The target was a bacterial type II toxin-antitoxin system HicA family toxin.

Target sequence: MTEINKLLFRILRGASDNNIPFDGICHLLRKLGFQERVRGSHYIFTKEGAVEILNLQPKEGNAKVYQVKQVCQIILKYHLGDQDE

Starting antibody Fv, numbered sequentially along each chain: VH: EVQLVESGAEVKKPGSSVKVSCKASGDGFSRADISWVRQAPGQGLEWMGGIIAKSGYTNYAQKFQGRVTITADESTSTAYMELSSLRSEDTAVYYCARDIEGLEGVSEDAYAFAVWGQGTTVTVSS VL: QSALTQPASVSGSLGQSVTISCTGSSSDLGDDNYVSWYQQHPGKAPNLMIYDSNRASGVSNRFSGSKSGNTASLTISGLQAEDEADYYCSSDRGILRSVFGGGTKLTVL

Computed backbone of the complex, before any changes:
Amino acid sequence: MTEINKLLFRILRGASDNNIPFDGICHLLRKLGFQERVRGSHYIFTKEGAVEILNLQPKEGNAKVYQVKQVCQIILKYHLGDQDE
Amino acid sequence: EVQLVESGAEVKKPGSSVKVSCKASGDGFSRADISWVRQAPGQGLEWMGGIIAKSGYTNYAQKFQGRVTITADESTSTAYMELSSLRSEDTAVYYCARDIEGLEGVSEDAYAFAVWGQGTTVTVSS
Amino acid sequence: QSALTQPASVSGSLGQSVTISCTGSSSDLGDDNYVSWYQQHPGKAPNLMIYDSNRASGVSNRFSGSKSGNTASLTISGLQAEDEADYYCSSDRGILRSVFGGGTKLTVL
């Protein structure tokens, strides 16, 4: 299983939400088709067809727990876990 | 120990639906993914789909897309598989299986069907 | 038609070793795919034997698994009568997405 899919599994299982690497979740979002824009310490993710705007900031190299949960809910809402190539 | 117990055998007419339950004991539903695998008489194992019980995320084999619905109820530790528009070729034993994640002595870097239900025989005949 | 190809049958004598192969595409059985092996006796549910290169809890050390290229192998040494069963490989293809091989009947002579 790829590193991206392992991370996606952890997020969908709600496992270890406080230990999700920030660079990992950003890479996942790019792989899921989000556009990334960086403004200072804020990483802003948008996707055509999704109404949500994700505003992420790292905390000691990890994503914040509430941000991981927001990402999980967007993946569920738009069924993004079944990635096309 | 984790165990999965499935509902009893079913006899169905073509065109109807069947809903099979799979109840987990102990900590069997904690962090669990539940898959459904069927086996027609004299045939091999066929993966149908699965659910991540915690989030409700589902995925289905393309062959069953549109006819299968998999759900989970975390409060009762029970997963369900419903197959609609039944045909005679849907006659099979239907197994539920829990993935290896979170089981004792297993690393998080593994994926396999570690615990199986006893199977539910579904017979479709007119 | 299974995405994973197994021989329909293999046989071996008591005390000998056999190897069951499982071959697929690079997308089904490449470097990024986990492979697992299941034993099924007649009338029983499948039982996990091998996940990747690890034995499941309680499984005899006579069973081992390996993968090279797009081929996974289950090796059973010191064959015993109770090893006579059907054997299936399975691989993951993504999040909650798996495929089984067609199965191999092992006969112990």
């Amino acid at each position: 299983m790829t590193e991206i899919n392992k991370l996606l599994f952890r997020i969908l299982r709600g496992a270890s939400d406080n230990n999700i690497p920030f660079d990992g979740i950003c890479h996942l979002l790019r792989k899921l088709g989000f556009q990334e824009r960086v403004r200072g310490s804020h990483y802003i993710f948008t996707k055509e067809g999704a109404v949500e705007i994700l505003n992420l900031q790292p905390k000691e190299g990890n994503a914040k727990v509430y941000q991981v949960k927001q990402v999980c809910q967007i993946i569920l809402k738009y069924h993004l876990g079944d990635q096309d190539e | 120990e984790v165990q999965l117990v499935e509902s009893g055998a079913e006899v169905k007419k073509p065109g109807s639906s069947v809903k099979v339950s799979c109840k987990a004991s102990g900590d069997g539903f904690s962090r669990a993914d539940i898959s459904w695998v069927r086996q027609a008489p004299g045939q091999g194992l066929e993966w149908m789909g699965g659910i991540i019980a915690k989030s409700g995320y589902t995925n289905y084999a393309q062959k069953f897309q549109g006819r299968v619905t998999i759900t989970a109820d975390e409060s009762t530790s029970t997963a369900y598989m419903e197959l609609s528009s039944l045909r005679s070729e849907d006659t099979a034993v239907y197994y539920c299986a829990r993935d290896i994640e979170g089981l004792e002595g297993v690393s998080e870097d593994a994926y396999a069907f570690a615990v199986w239900g006893q199977g539910t025989t579904v017979t479709v005949s007119s | 038609q299974s995405a994973l190809t197994q021989p329909a049958s293999v046989s071996g004598s008591l005390g000998q070793s056999v190897t069951i192969s499982c071959t697929g595409s690079s997308s089904d059985l490449g470097d990024d795919n986990y492979v697992s092996w299941y034993q099924q006796h007649p009338g029983k549910a499948p039982n996990l034997m091998i996940y990747d290169s690890n034995r499941a809890s309680g499984v005899s050390n006579r069973f081992s698994g390996s993968k090279s290229g797009n081929t996974a192998s289950l090796t059973i040494s010191g064959l015993q009568a109770e090893d006579e069963a059907d054997y299936y490989c399975s691989s993951d293809r993504g999040i909650l997405r798996s495929v089984f091989g067609g199965g191999t009947k092992l006969t112990v002579l």

All complexes were modelled and all binding outcomes predicted from them, not measured.

## Round 1: heavy-chain 59

In silico, the affinity of the heavy-chain p.Asn59Tyr variant declined sharply relative to the starting design, which remained the running best. Asn59, in CDR-H2, had only grazed target Asp82. With tyrosine there, the complex could not be modelled reliably, so contacts did not explain the loss. A rigid aromatic ring may have fitted poorly beside this acidic loop.

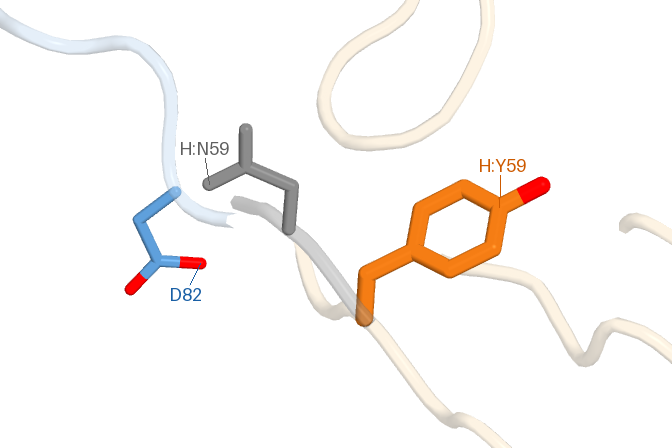
Heavy-chain p.Asn59Tyr beside target Asp82, with the old side chain in gray, the new one in orange and the target in blue. In every panel, a dashed line is a polar contact in that particular model; some don't hold up in repeat predictions, and the text doesn't count them.

## Round 2: light-chain 32

The predicted affinity of the light-chain p.Asp32Gly variant, compared with that of the running best, was far lower. Asp32, in CDR-L1, had made a backbone-to-backbone hydrogen bond with target Met1 and rested against target Thr2. The variant gave no dependable binding geometry. Glycine can form the same backbone bond, so the cost perhaps came from lost side-chain packing or a looser loop.

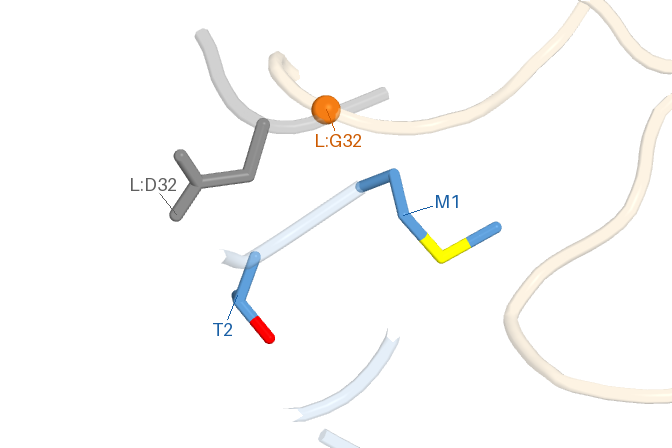
Light-chain p.Asp32Gly with target Met1 and Thr2.

## Round 3: light-chain 32

Light-chain p.Asp32Val gave a predicted affinity loss against the running best. Its placement on the target was also uncertain, leaving the fate of the contacts with target Met1 and Thr2 unknown. Since neither flexible glycine nor branched, nonpolar valine stood in for aspartate, its shape or polarity may have suited the target's N-terminus.

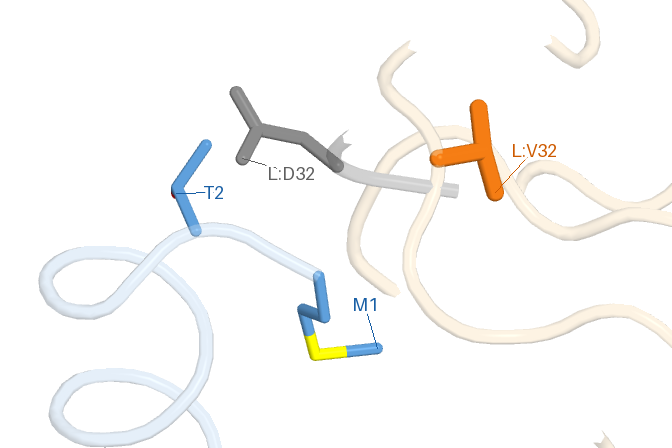
Light-chain p.Asp32Val laid onto the earlier design's pose, with target Met1 and Thr2.

## Round 4: heavy-chain 52

Heavy-chain p.Ile52Trp seemed to diminish modelled affinity severely. Ile52, in CDR-H2, had nestled against Phe9, Leu12 and Arg13 on one face of a target helix. No trustworthy complex emerged with tryptophan, whose indole was plausibly too large for the space that isoleucine filled.

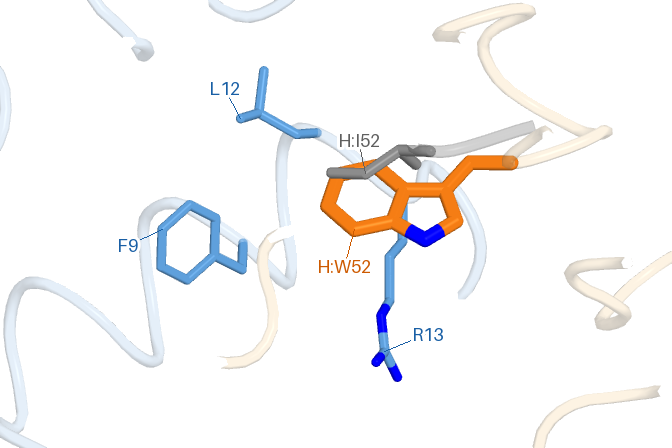
Heavy-chain p.Ile52Trp with target Phe9, Leu12 and Arg13.

## Round 5: heavy-chain 101

Versus the running best, heavy-chain p.Glu101Tyr was predicted to bind better, and it was carried forward. Glu101, in CDR-H3, had both packed against and formed a salt bridge with target Arg13. Tyrosine kept only the packing. Heavy-chain Asp33 and Asp99 already paired with that arginine, so an aromatic face may have served it better than another carboxylate.

Elsewhere, light-chain Asp92 reached target Met1. Heavy-chain Tyr57 lost its contacts with target His79 and the Asp82 backbone, and light-chain Arg97 lost its salt bridge to target Asp82.

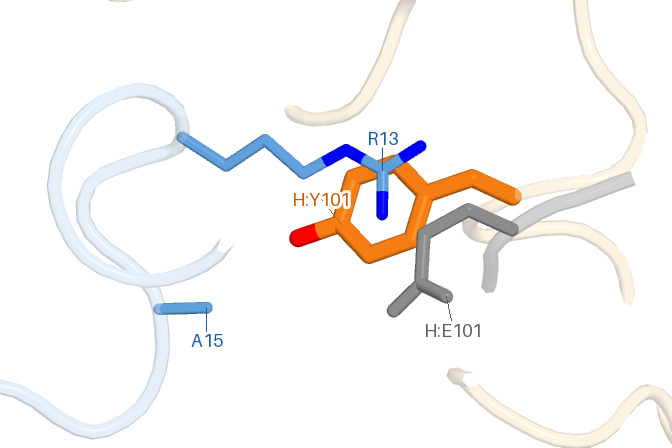
Heavy-chain p.Glu101Tyr with target Arg13 and Ala15.

## Round 6: heavy-chain 101

In silico, the heavy-chain p.Tyr101Phe variant's affinity was on par with the running best, and Tyr101 stayed. Phenylalanine still lay against target Arg13 and also touched target Ala15. This suggested that the ring did the useful work and the hydroxyl mattered little.

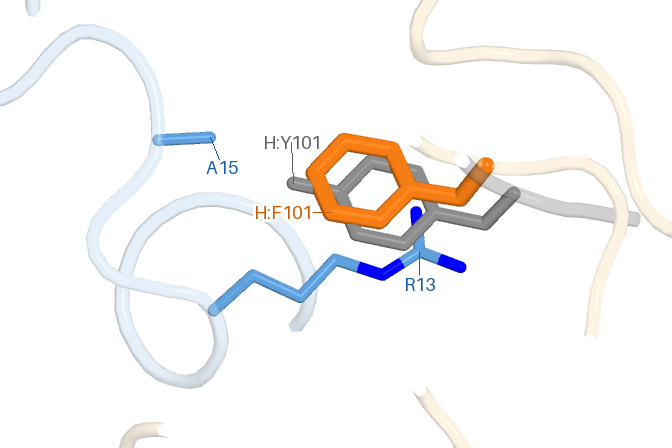
Heavy-chain p.Tyr101Phe with target Arg13 and Ala15.

## Round 7: heavy-chain 55

The heavy-chain p.Ser55Ile variant's computed affinity was lower than that of the running best. Ser55, in CDR-H2, had hydrogen-bonded to the backbone of target Leu12 and contacted target Leu76. Isoleucine, which has no hydroxyl, merely leaned on Leu12. Heavy-chain Tyr57 and light-chain Arg97 regained their bonds to target Asp82, but these apparently did not make up for the loss of a small polar anchor.

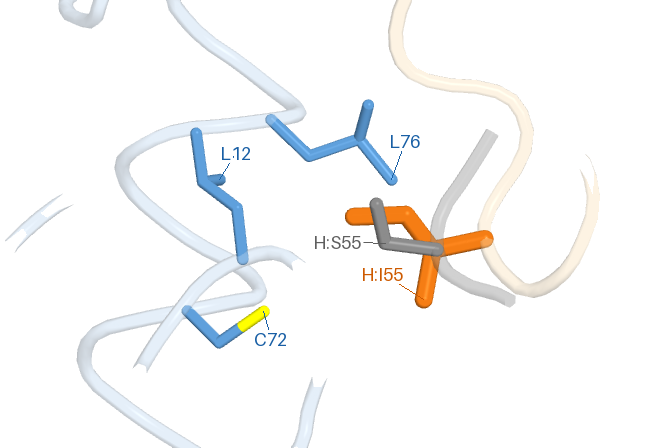
Heavy-chain p.Ser55Ile with target Leu12, Cys72 and Leu76.

## Round 8: light-chain 95

Light-chain p.Ile95Leu led to a large predicted affinity loss. Ile95, in CDR-L3, had sat against target Asn5, Leu8, Phe9 and Asp82, with its backbone hydrogen-bonded to Asp82. The leucine variant could not be placed with confidence. The two residues are isomers, so the result pointed to a need for isoleucine's particular branching as well as its hydrophobicity.

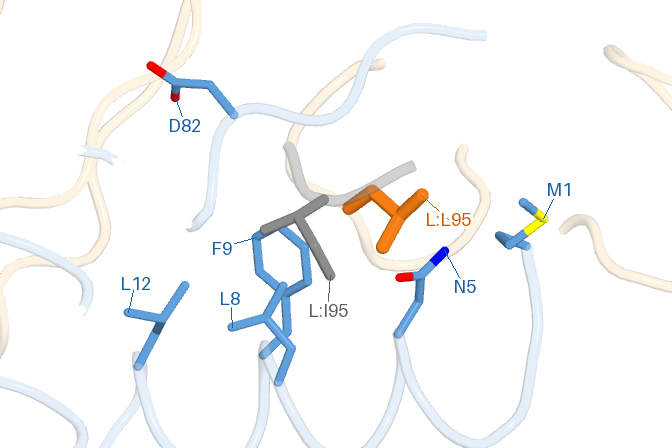
Light-chain p.Ile95Leu with target residues including Asn5, Leu8, Phe9 and Asp82.

## Round 9: light-chain 95

Light-chain p.Ile95Pro appeared to diminish predicted affinity. Proline kept target Phe9 but exchanged isoleucine's other partners for target Met1 and Arg13, and light-chain Arg97 bonded to the backbone of target Gly81. Heavy-chain Ile52 left target Phe9, heavy-chain Ser55 left target Leu76, and heavy-chain Asp99 lost its salt bridge to target Arg13. Proline restricts the backbone and lacks an amide hydrogen, which may have reshaped the loop and shifted the whole binder.

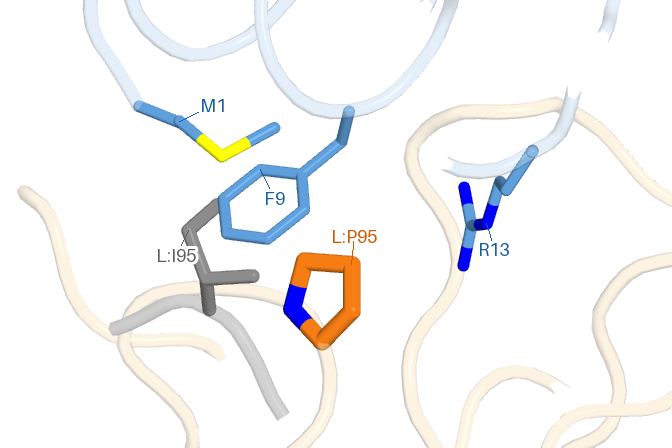
Light-chain p.Ile95Pro, the old binder laid onto the new pose, with target Met1, Phe9 and Arg13.

## Round 10: heavy-chain 59

Versus the running best, heavy-chain p.Asn59Arg bound better in the prediction and was kept alongside Tyr101. Where asparagine had scarcely reached target Asp82, arginine formed salt bridges with target Asp82, Asp84 and Glu85, and packed against Asp82 and Glu85. A flexible, positively charged side chain probably suited this acidic tail in a way that tyrosine had not.

Light-chain Ile95 traded target Asn5 for Leu12 and gained a backbone hydrogen bond to target Asp84. Heavy-chain Ser55 slipped off target Leu76, as did light-chain Asp92 from target Met1.

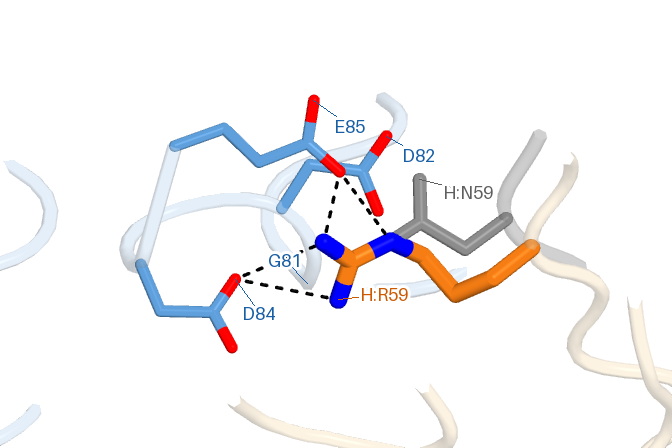
Heavy-chain p.Asn59Arg with target Gly81, Asp82, Asp84 and Glu85.

## Round 11: light-chain 94

In silico, the light-chain p.Gly94Ala variant's affinity declined relative to the running best. Both residues at this CDR-L3 position only brushed target Met1 and Asp84, so direct contacts offered no explanation. Neighbouring light-chain Ile95 moved from target Leu12 back to Asn5, and heavy-chain Asp109 lost its packing against target Lys6. Glycine may have allowed a loop shape that alanine disfavored.

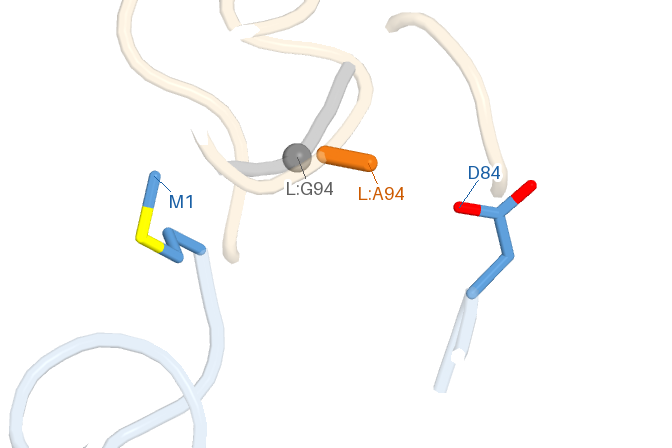
Light-chain p.Gly94Ala with target Met1 and Asp84.

## Round 12: heavy-chain 33

The heavy-chain p.Asp33Ala variant's predicted affinity, compared with that of the running best, was higher, and the substitution was carried forward. Asp33, in CDR-H1, had formed a salt bridge with target Arg13, whereas alanine touched target Phe9. Heavy-chain Arg31 now packed against target Arg13, hydrogen-bonded to it through its own backbone, and bonded to the backbone of target Gly14. Light-chain Asp32 lost its packing against target Met1. The smaller residue perhaps let CDR-H1 settle closer, which could have outweighed the lost salt bridge.

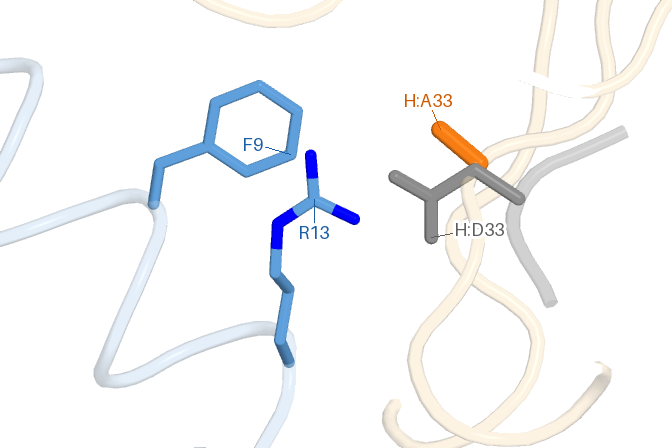
Heavy-chain p.Asp33Ala with target Phe9 and Arg13.

## Round 13: light-chain 34

Light-chain p.Tyr34Ile gave approximate parity in predicted affinity, and the running best kept Tyr34. Either side chain at this CDR-L1 position lay against target Met1. The flexible methionine seemed to accept an aliphatic partner as readily as an aromatic one.

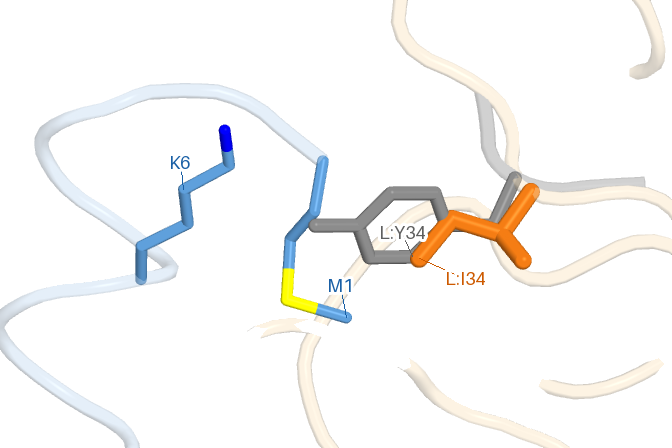
Light-chain p.Tyr34Ile with target Met1 and Lys6.

## Round 14: heavy-chain 57

Heavy-chain p.Tyr57Ser seemed to reduce computed affinity. Tyr57, in CDR-H2, had spanned target Leu12, Leu76 and Gly81, hydrogen-bonding to the Gly81 backbone and to Asp82. Serine retained only the Leu12 contact and was probably too short to link the target's helices to its tail. New packing of light-chain Ile95 against target Asn5, and of light-chain Arg97 against target Asp84, did not compensate.

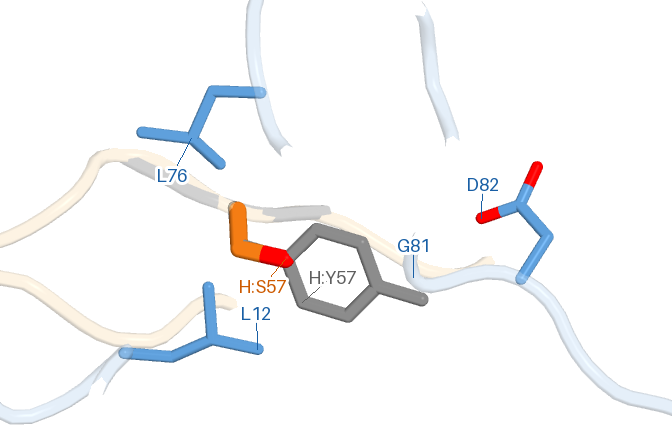
Heavy-chain p.Tyr57Ser with target Leu12, Leu76, Gly81 and Asp82.

## Round 15: light-chain 92

Versus the running best, light-chain p.Asp92Leu was predicted to bind better, and it was retained. Asp92, in CDR-L3, had by then no consistent contact with the target, while leucine packed against target Met1. A nonpolar side chain was likely a better neighbour for methionine than a carboxylate, which is costly to shield from water. Heavy-chain Tyr57 also recovered target His79 and its bond to the Asp82 backbone, and light-chain Arg93 met target Asp84.

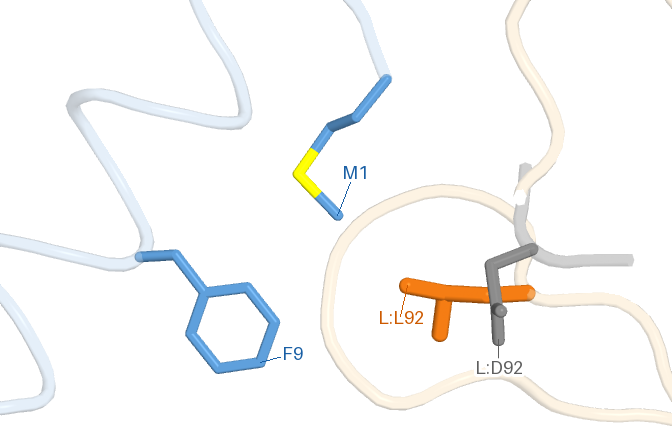
Light-chain p.Asp92Leu with target Met1 and Phe9.

## Round 16: heavy-chain 33

In silico, the heavy-chain p.Ala33Tyr variant's affinity fell far below that of the running best. Ala33 had by this stage only skimmed target Arg13. Tyrosine packed against target Phe9, and light-chain Tyr34 reached target Lys6. However, heavy-chain Lys54 came off target Arg13, and heavy-chain Tyr57 lost target His79 and the Asp82 backbone bond. The ring may have pushed CDR-H2 out of place, consistent with alanine, the smallest residue tried here, faring best.

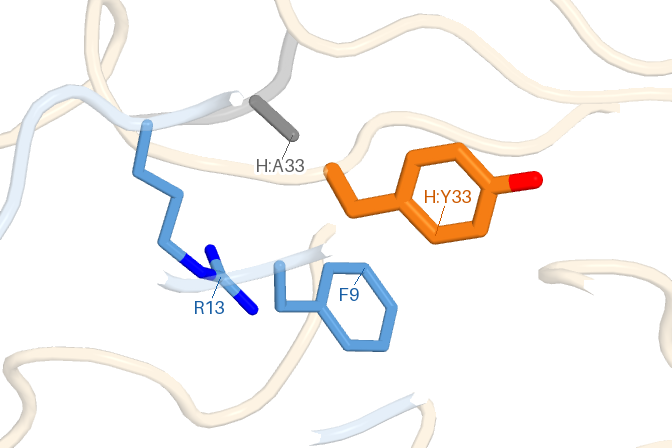
Heavy-chain p.Ala33Tyr with target Phe9 and Arg13.

## Round 17: heavy-chain 31

Heavy-chain p.Arg31Gln seemed to leave predicted affinity intact, and Arg31 stayed. Glutamine preserved this CDR-H1 residue's packing against target Arg13 and the hydrogen bond from its own backbone to that arginine. It gave up the contacts with target Gly14 and Ala15, which therefore appeared to contribute little.

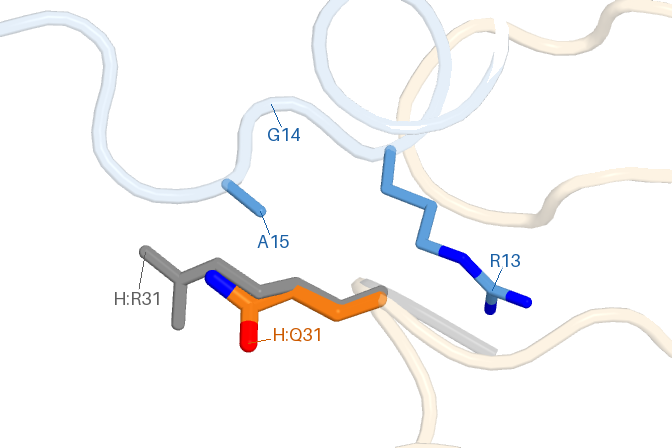
Heavy-chain p.Arg31Gln with target Arg13, Gly14 and Ala15.

## The overall best

The highest-ranked variant combined heavy-chain p.Asp33Ala, p.Asn59Arg and p.Glu101Tyr with light-chain p.Asp92Leu. It was predicted to bind far better than the starting design, and its interface was modelled with confidence.

Final sequence: VH: EVQLVESGAEVKKPGSSVKVSCKASGDGFSRAAISWVRQAPGQGLEWMGGIIAKSGYTRYAQKFQGRVTITADESTSTAYMELSSLRSEDTAVYYCARDIYGLEGVSEDAYAFAVWGQGTTVTVSS VL: QSALTQPASVSGSLGQSVTISCTGSSSDLGDDNYVSWYQQHPGKAPNLMIYDSNRASGVSNRFSGSKSGNTASLTISGLQAEDEADYYCSSLRGILRSVFGGGTKLTVL

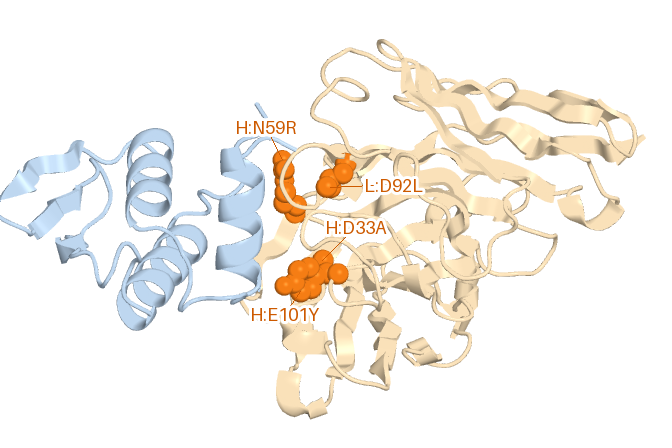
The whole final complex, with the target in pale blue, the binder in pale orange and the side chains that differ from the start as orange spheres.

## What the predictions favored

Against the target helix bearing Leu8, Phe9, Leu12 and Arg13, the predictions favored closely fitted nonpolar side chains, namely isoleucine at heavy-chain 52 and light-chain 95. Heavy-chain Tyr111 also covered target Phe9 but was never varied. Around target Arg13, they favored an aromatic ring at heavy-chain 101 and a small residue at heavy-chain 33 over acids at either position, with heavy-chain Asp99 still supplying a salt bridge.

The target's acidic tail was best matched by arginine at heavy-chain 59, accompanied in the final model by light-chain Arg93 and Arg97. Between helix and tail, the predictions favored the small hydrogen-bonding serine at heavy-chain 55 and the long reach of tyrosine at heavy-chain 57. At target Met1, they favored leucine at light-chain 92 and aspartate at light-chain 32, while light-chain 34 accepted tyrosine or isoleucine.

The predictions argued against large aromatic rings at heavy-chain 33, 52 and 59, and against disturbing light-chain Gly94 and Ile95, where even conservative substitutions lowered the expected affinity.